The binder covered a surface of loops and short stretches of strand on a TIGR02450 family Trp-rich protein from Synechococcales, where aromatic and aliphatic side chains lay among charged residues and backbone groups available for hydrogen bonding.

Target sequence: MAWRPARAWTSQRPVAGYRHFELITQGGRGPLRWVELAAVLAPSHRERVLWRELKDPTRWSSGWQSIPESDEDSSTQ

Starting design, an 81-residue minibinder: SQKEALRELAFLLEFLKFLISVIKKSGKKSNRKTLALFERFEKEMERHLKLRASEEAVERLMRLVRRDMTKFYRRYFRRYQ

Modelled complex:
């Protein structure tokens, strides 16, 4: 079975202050296949991401993920 | 359109459920009021979906929900690198 991009994504680093995205469209072919992701809380903010970048777990995780932090809910700087 | 608004509401509801799960797993007392608010939003959003509320009613609800979700989101997720 071929890999297909998930609908929900979490970036490992904030992108314009957002980490949680929805796939809204895709296009391209071969190594240039891409998705367009919209920030869930600001849908006008869009990111175009190559399929191979989505497959990089240091940059993207499929699904909406909570990012690990310390043992407490701190506003750590 | 009403159909598009209801679709957006359903998607935002899924994200709200995700945020609720995050708050519950943290177990922090400082989030108690936010959790209560978000759970009330969850019920109201589900009600709007079930009753097929008008586009205007759905859009009003989404604006309120996004406003409060954004306040929590900025405090909780912006600090990660």

Structures and outcomes alike were predicted by computer, with nothing measured in a laboratory. At the start, binder helix 1 faced target H20, E22, V40, L41 and W64 to S66, while helix 3 faced target Y18 to H20, L41 and I67. A script made each candidate from the working design, meaning the best so far. Residues belong to the binder unless marked as the target's.

## Candidate 1: R66W, F77Y

In the computed run, R66W with F77Y appeared neutral for binding. On helix 3, R66 had only grazed the target, whereas W66 lay against target L41 and P43 and hydrogen-bonded to the former's backbone. The ring at 77 moved from target R19 to H20 and I67. These contacts brought no net benefit, and neither substitution was kept.

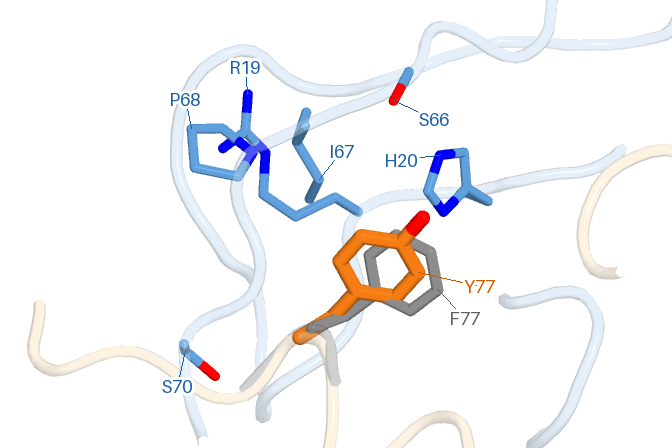
F77Y near target R19, H20 and I67, with the old side chain gray, the new one orange and target residues blue. Each close-up shows one of several predicted models, with close polar atoms joined by dashes; some don't hold up in repeat predictions, and the text doesn't count them.

## Candidate 2: Y73Q, R79L

The predicted affinity of the Y73Q, R79L variant came out even with the working design, which was retained. Y73 had rested on target Y18, H20 and L41, hydrogen-bonding to target H20 and the backbone of target R19 and H20. Glutamine kept only target L41, and L79, further along helix 3, scarcely reached the surface. The binder shifted and R66 gained a hydrogen bond to the target V40 backbone, which may have compensated.

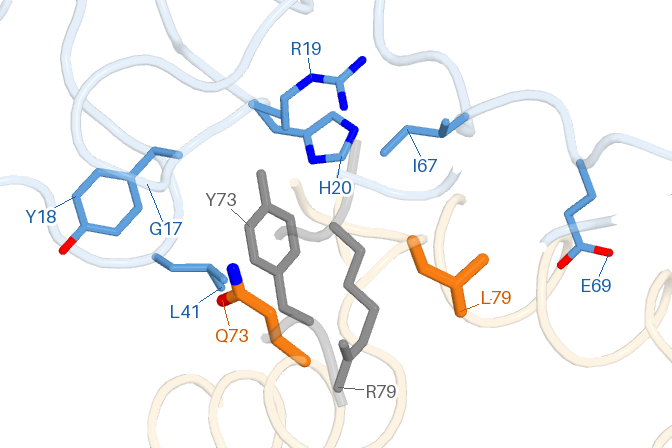
Y73Q and R79L with target R19, H20, L41 and E69.

## Candidate 3: F18Y

The expected effect of F18Y was neither stronger nor weaker binding. In helix 1, F18 had contacted target H20, W64 and Q65. Tyrosine stayed on target W64 and hydrogen-bonded to the backbone of target Q65 and S66, apparently an even trade of packing for polar contacts. F18 remained.

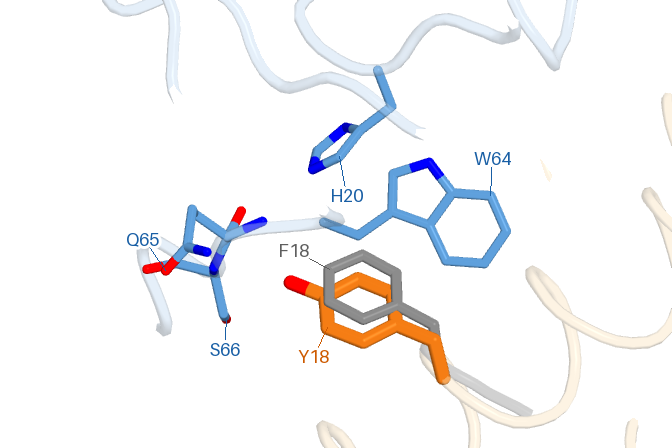
F18Y beside target H20, W64, Q65 and S66.

## Candidate 4: F15R

In modelled binding, the F15R variant was severely impaired, and it was dropped. F15 had projected from helix 1 into a patch formed by target H20, V40, L41 and W64. With arginine, the binder could not be placed reliably, probably because this largely nonpolar patch offered a buried charge little to replace water.

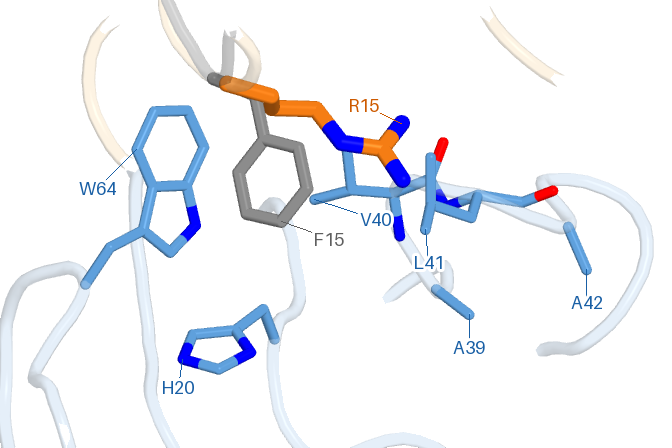
F15R, overlaid on the working design's pose, among target H20, V40, L41 and W64.

## Candidate 5: F18I, Y73F

Compared with the working design, F18I with Y73F was computed to be far worse and was discarded. No dependable complex emerged. Isoleucine removed the ring that had met target W64, and phenylalanine removed the hydroxyl that had bonded to target R19 and H20. Either loss, or both, could have been responsible.

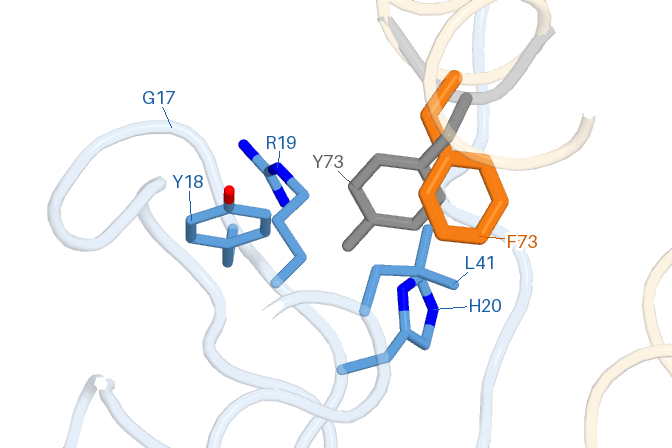
Y73F, overlaid on the working design's pose, near target Y18, R19, H20 and L41.

## Candidate 6: F77N, R79A

Swapping in F77N and R79A was predicted to leave an equally good binder. Position 77 exchanged packing against target R19 for a hydrogen bond to the target G17 backbone, and position 79 had no lasting contact either way. In the shifted complex, Y76 also bonded to the target I67 backbone, perhaps helping to offset the missing ring. The pair was not adopted.

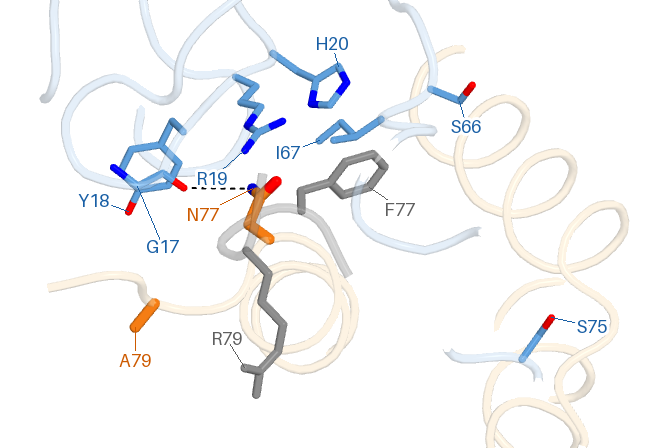
F77N and R79A with target G17, R19 and I67.

## Candidate 7: F77M, R78A

According to the predictions, F77M with R78A appeared to boost binding, and both entered the working design. Where phenylalanine had met only target R19, methionine reached target P14, R19 and I67, plausibly because a flexible nonpolar chain fitted between these loops. K28 and R79 gained salt bridges to target E69. Position 78 engaged the target neither before nor after, although its contribution was not isolated.

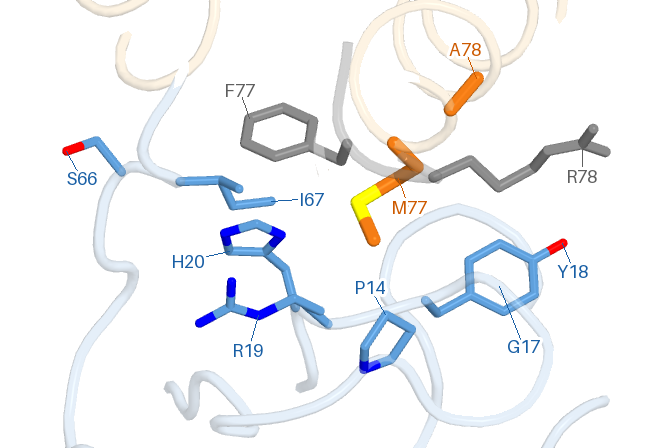
F77M and R78A with target P14, R19 and I67.

## Candidate 8: Y73W

Set against the working design, the computed affinity of the Y73W variant came out behind, so Y73 stayed. Tryptophan still touched target H20 and L41 but made none of tyrosine's hydrogen bonds. The binder moved, and F18 lost target H20 and S66, suggesting that the larger ring disturbed the seating of helix 1.

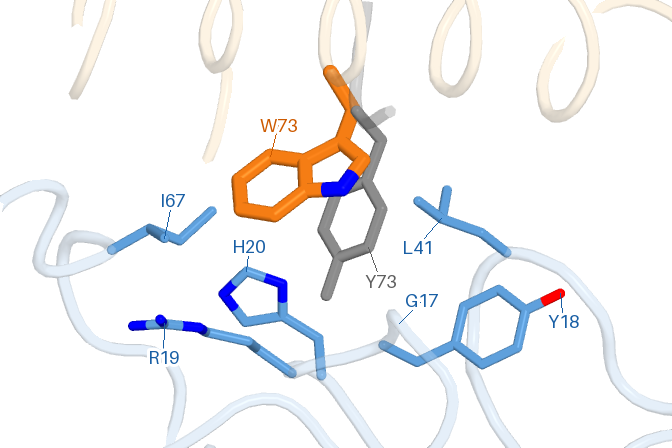
Y73W beside target Y18, R19, H20 and L41.

## Candidate 9: Y76E, M77A

The predicted effect of Y76E with M77A was weaker binding, and neither was kept. Y76 had lain against target I67 and E69 and bonded to the target I67 backbone, while M77 had spanned target P14, R19 and I67. Neither replacement held a contact. Alanine was probably too short, and glutamate may have been repelled by target E69.

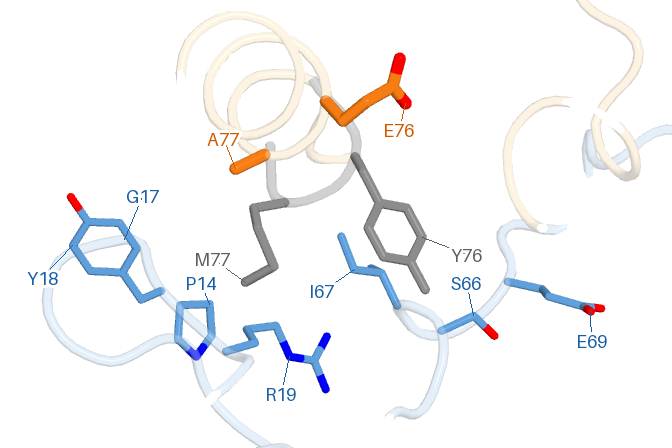
Y76E and M77A with target P14, R19, I67 and E69.

## Candidate 10: F11I, F15L

For computed binding, the F11I, F15L variant was greatly impaired and was rejected. Position 11 in helix 1 kept target E22 but traded target R7 and W64 for V40. Leucine at 15 touched the same residues as phenylalanine had, while F18 lost target H20. Removing both rings may have loosened the fit around target W64, but the contacts did not fully explain so large a drop.

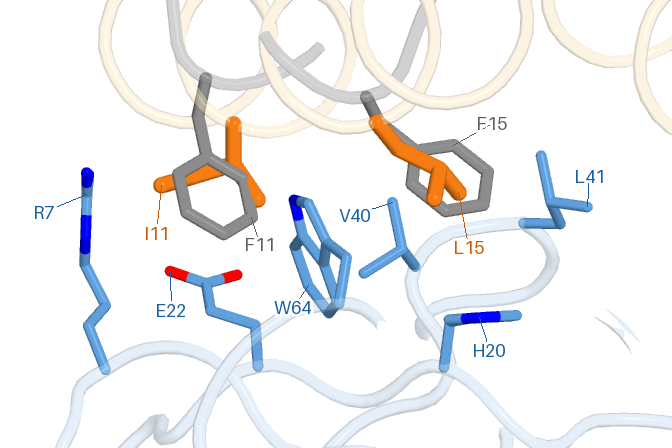
F11I and F15L with target H20, E22, V40 and W64.

## Candidate 11: R7E

Relative to the working design, R7E was modelled as equivalent and was not carried forward. This helix 1 position had no stable target contact with either charge, consistent with the lack of effect.

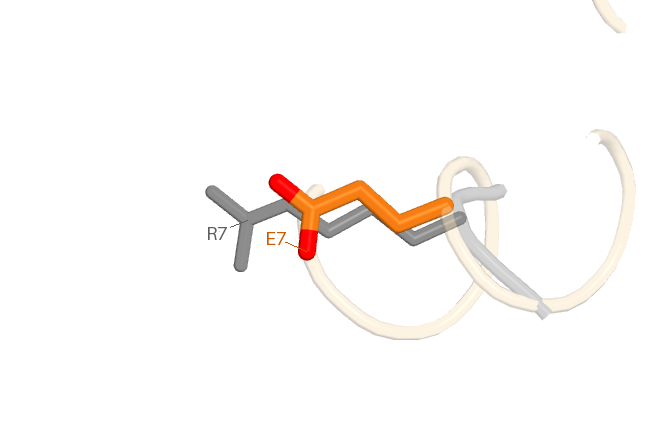
R7E on the binder, with no target residue near enough to draw.

## Candidate 12: K28V, Y76A

Introducing K28V and Y76A was expected to leave binding about as strong, and the working design stood. Loop residue 28 gave up its salt bridge to target E69 and touched target D71 instead, while A76 only brushed target I67 to E69. Neither the bridge nor the Y76 ring therefore seemed essential, pointing to the added charge or the lost methionine in candidate 9.

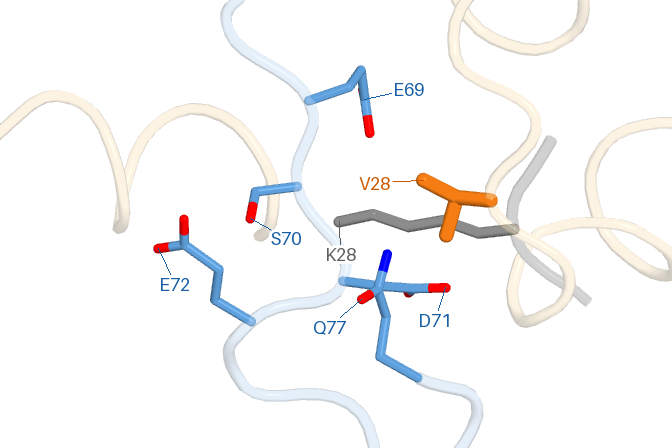
K28V near target E69, S70 and D71.

## Candidate 13: G27R, S30T

In the calculations, G27R with S30T appeared neutral, and neither was retained. Neither loop position 27 nor position 30 in helix 2 engaged the target, before or after. The salt bridge from K28 to target E69 disappeared, again without evident cost.

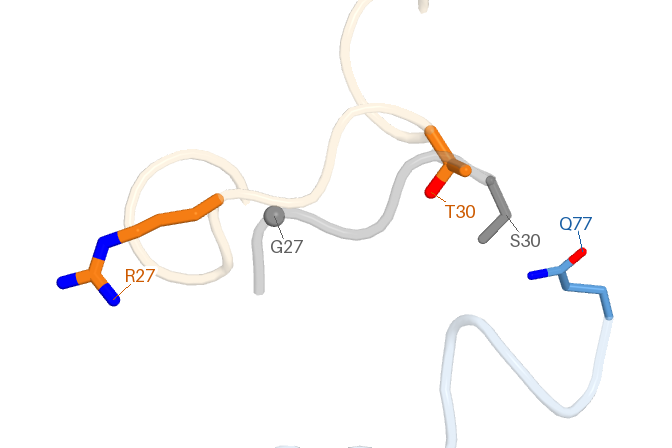
G27R and S30T with target Q77.

## Candidate 14: F15Y, S26Y

The modelled affinity of the F15Y, S26Y variant fell behind the working design, which was kept. Y15 preserved phenylalanine's contacts and added a hydrogen bond to target H20, while Y26, late in helix 1, skimmed target S66. However, the binder shifted, and Y73 lost target Y18 and its bond to the target H20 backbone. The hydroxyl at 15 may have interfered there, though S26Y could not be excluded.

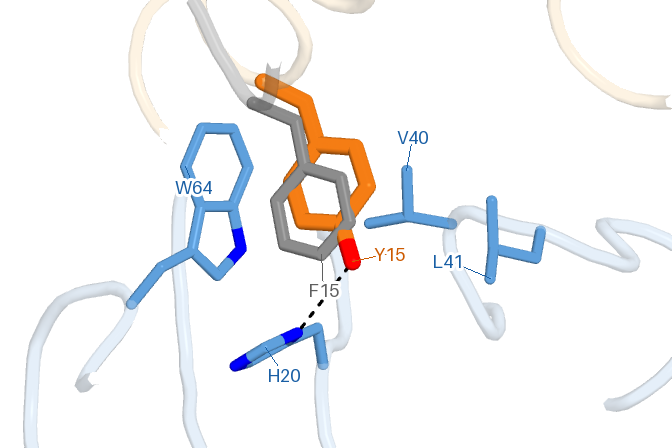
F15Y among target H20, V40, L41 and W64.

## Candidate 15: F11V, M77W

The expected effect of F11V with M77W was stronger binding, and both joined the working design. Valine kept target E22 but released target R7 and W64. Tryptophan left target P14 and R19, settled against target H20 and I67, and hydrogen-bonded to the latter's backbone. That bond may have helped, or the smaller residue at 11 may have eased the fit; the two were not separated.

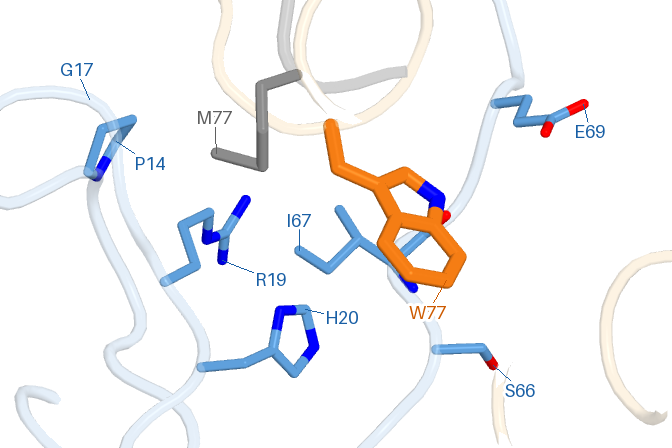
M77W near target P14, R19, H20 and I67.

## Candidate 16: V11K, F18Y

In predicted binding, the V11K, F18Y variant was badly impaired, gave no trustworthy bound arrangement and was set aside. V11 had touched target E22, and F18 target W64, Q65 and S66. Because F18Y alone had been neutral, suspicion fell on lysine, whose charge would lie near nonpolar target V40 and W64 as well as the glutamate. That earlier test, however, used a design that still had F11.

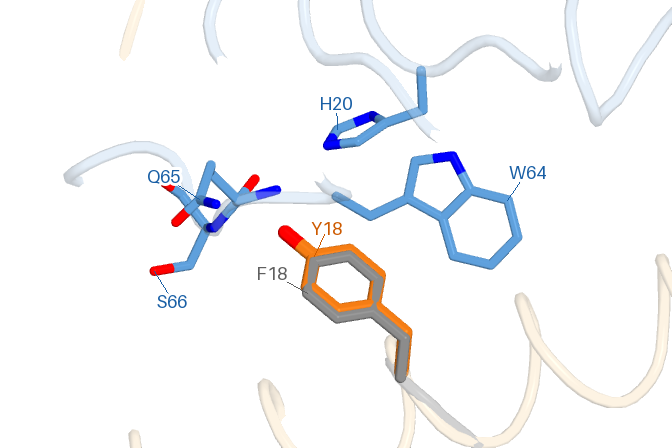
F18Y, overlaid on the working design's pose, beside target H20, W64, Q65 and S66.

## Candidate 17: F18A, Q81K

Against the working design, F18A with Q81K was computed to be much worse and was dropped. Alanine lost the ring's contacts with target W64, Q65 and S66, and a new salt bridge from E14 to target R7 did not make up the difference. Terminal position 81 held no contact in either form, making the missing ring the likelier cause.

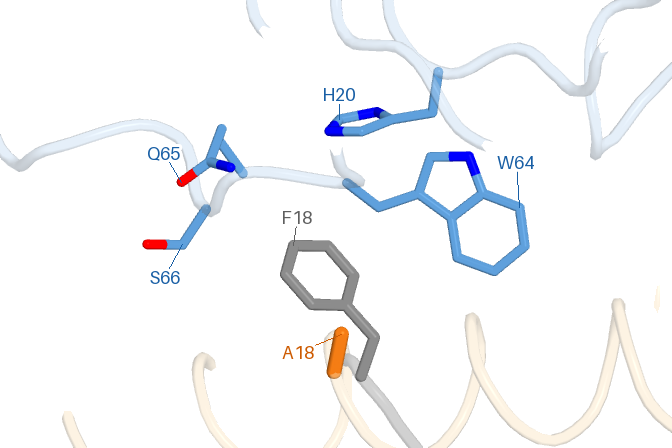
F18A beside target H20, W64, Q65 and S66.

## Candidate 18: Y73D, W77L

Swapping in Y73D and W77L was predicted to leave a far weaker binder, and the pair was rejected. Both helix 3 positions disengaged, losing the tyrosine's network around target H20 and the tryptophan's hold on target H20 and I67. A short, charged aspartate plausibly suited the site beside target L41 poorly, but this candidate alone could not apportion the loss.

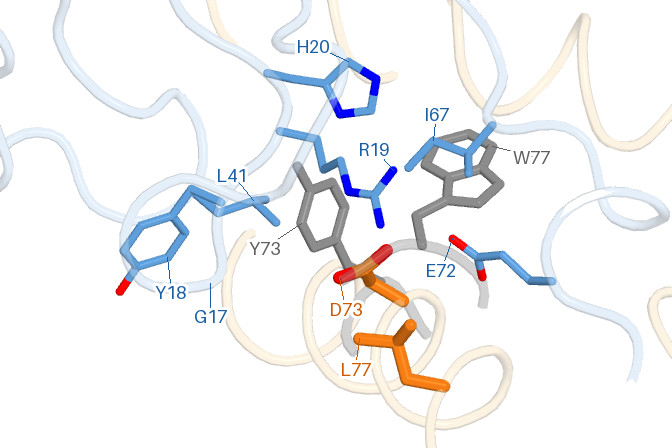
Y73D and W77L with target R19, H20, L41 and I67.

## Candidate 19: W77L

In the computed run, W77L alone appeared to boost binding, and it was adopted. Leucine gave up target H20 and I67, including the hydrogen bond, and lay against target R19. F18 regained target H20, perhaps because the smaller side chain left it room. This result implicated Y73D in the preceding loss and suggested that tryptophan's hydrogen bond had been dispensable.

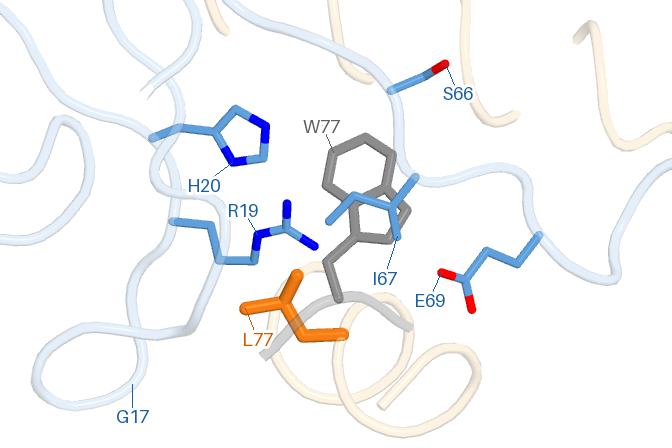
W77L near target R19, H20 and I67.

## The best design and what the predictions favored

Candidate 19 ranked highest overall. It carried F11V, F77L and R78A relative to the start and was predicted to bind far better.

Final sequence: SQKEALRELAVLLEFLKFLISVIKKSGKKSNRKTLALFERFEKEMERHLKLRASEEAVERLMRLVRRDMTKFYRRYLARYQ

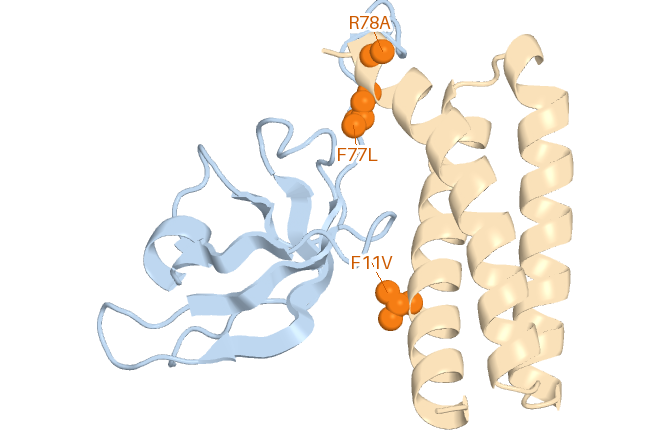
The whole final complex, with the target pale blue, the binder pale orange and the side chains changed by F11V, F77L and R78A as orange spheres.

On helix 1, the predictions favored phenylalanine at 15, against target H20, V40, L41 and W64, and an aromatic ring at 18 beside target W64. Valine served at 11, next to target E22, although its benefit was never isolated. On helix 3, they favored keeping Y73 for its packing and hydrogen bonds around target R19 and H20, though glutamine was tolerated in a shifted complex. Position 77 accepted varied residues but did best with a medium-sized nonpolar chain against target R19. E14, R66, M69, Y76 and Y80 completed the interface.

The predictions disfavored arginine at 15 and tryptophan at 73. Paired substitutions also argued, less directly, against lysine at 11, leucine or tyrosine at 15, removing the ring at 18, aspartate at 73, and combining glutamate at 76 with alanine at 77. Peripheral charge changes at 7, 27, 28 and 79 made little apparent difference, and an added hydrogen bond was no guarantee of stronger predicted binding.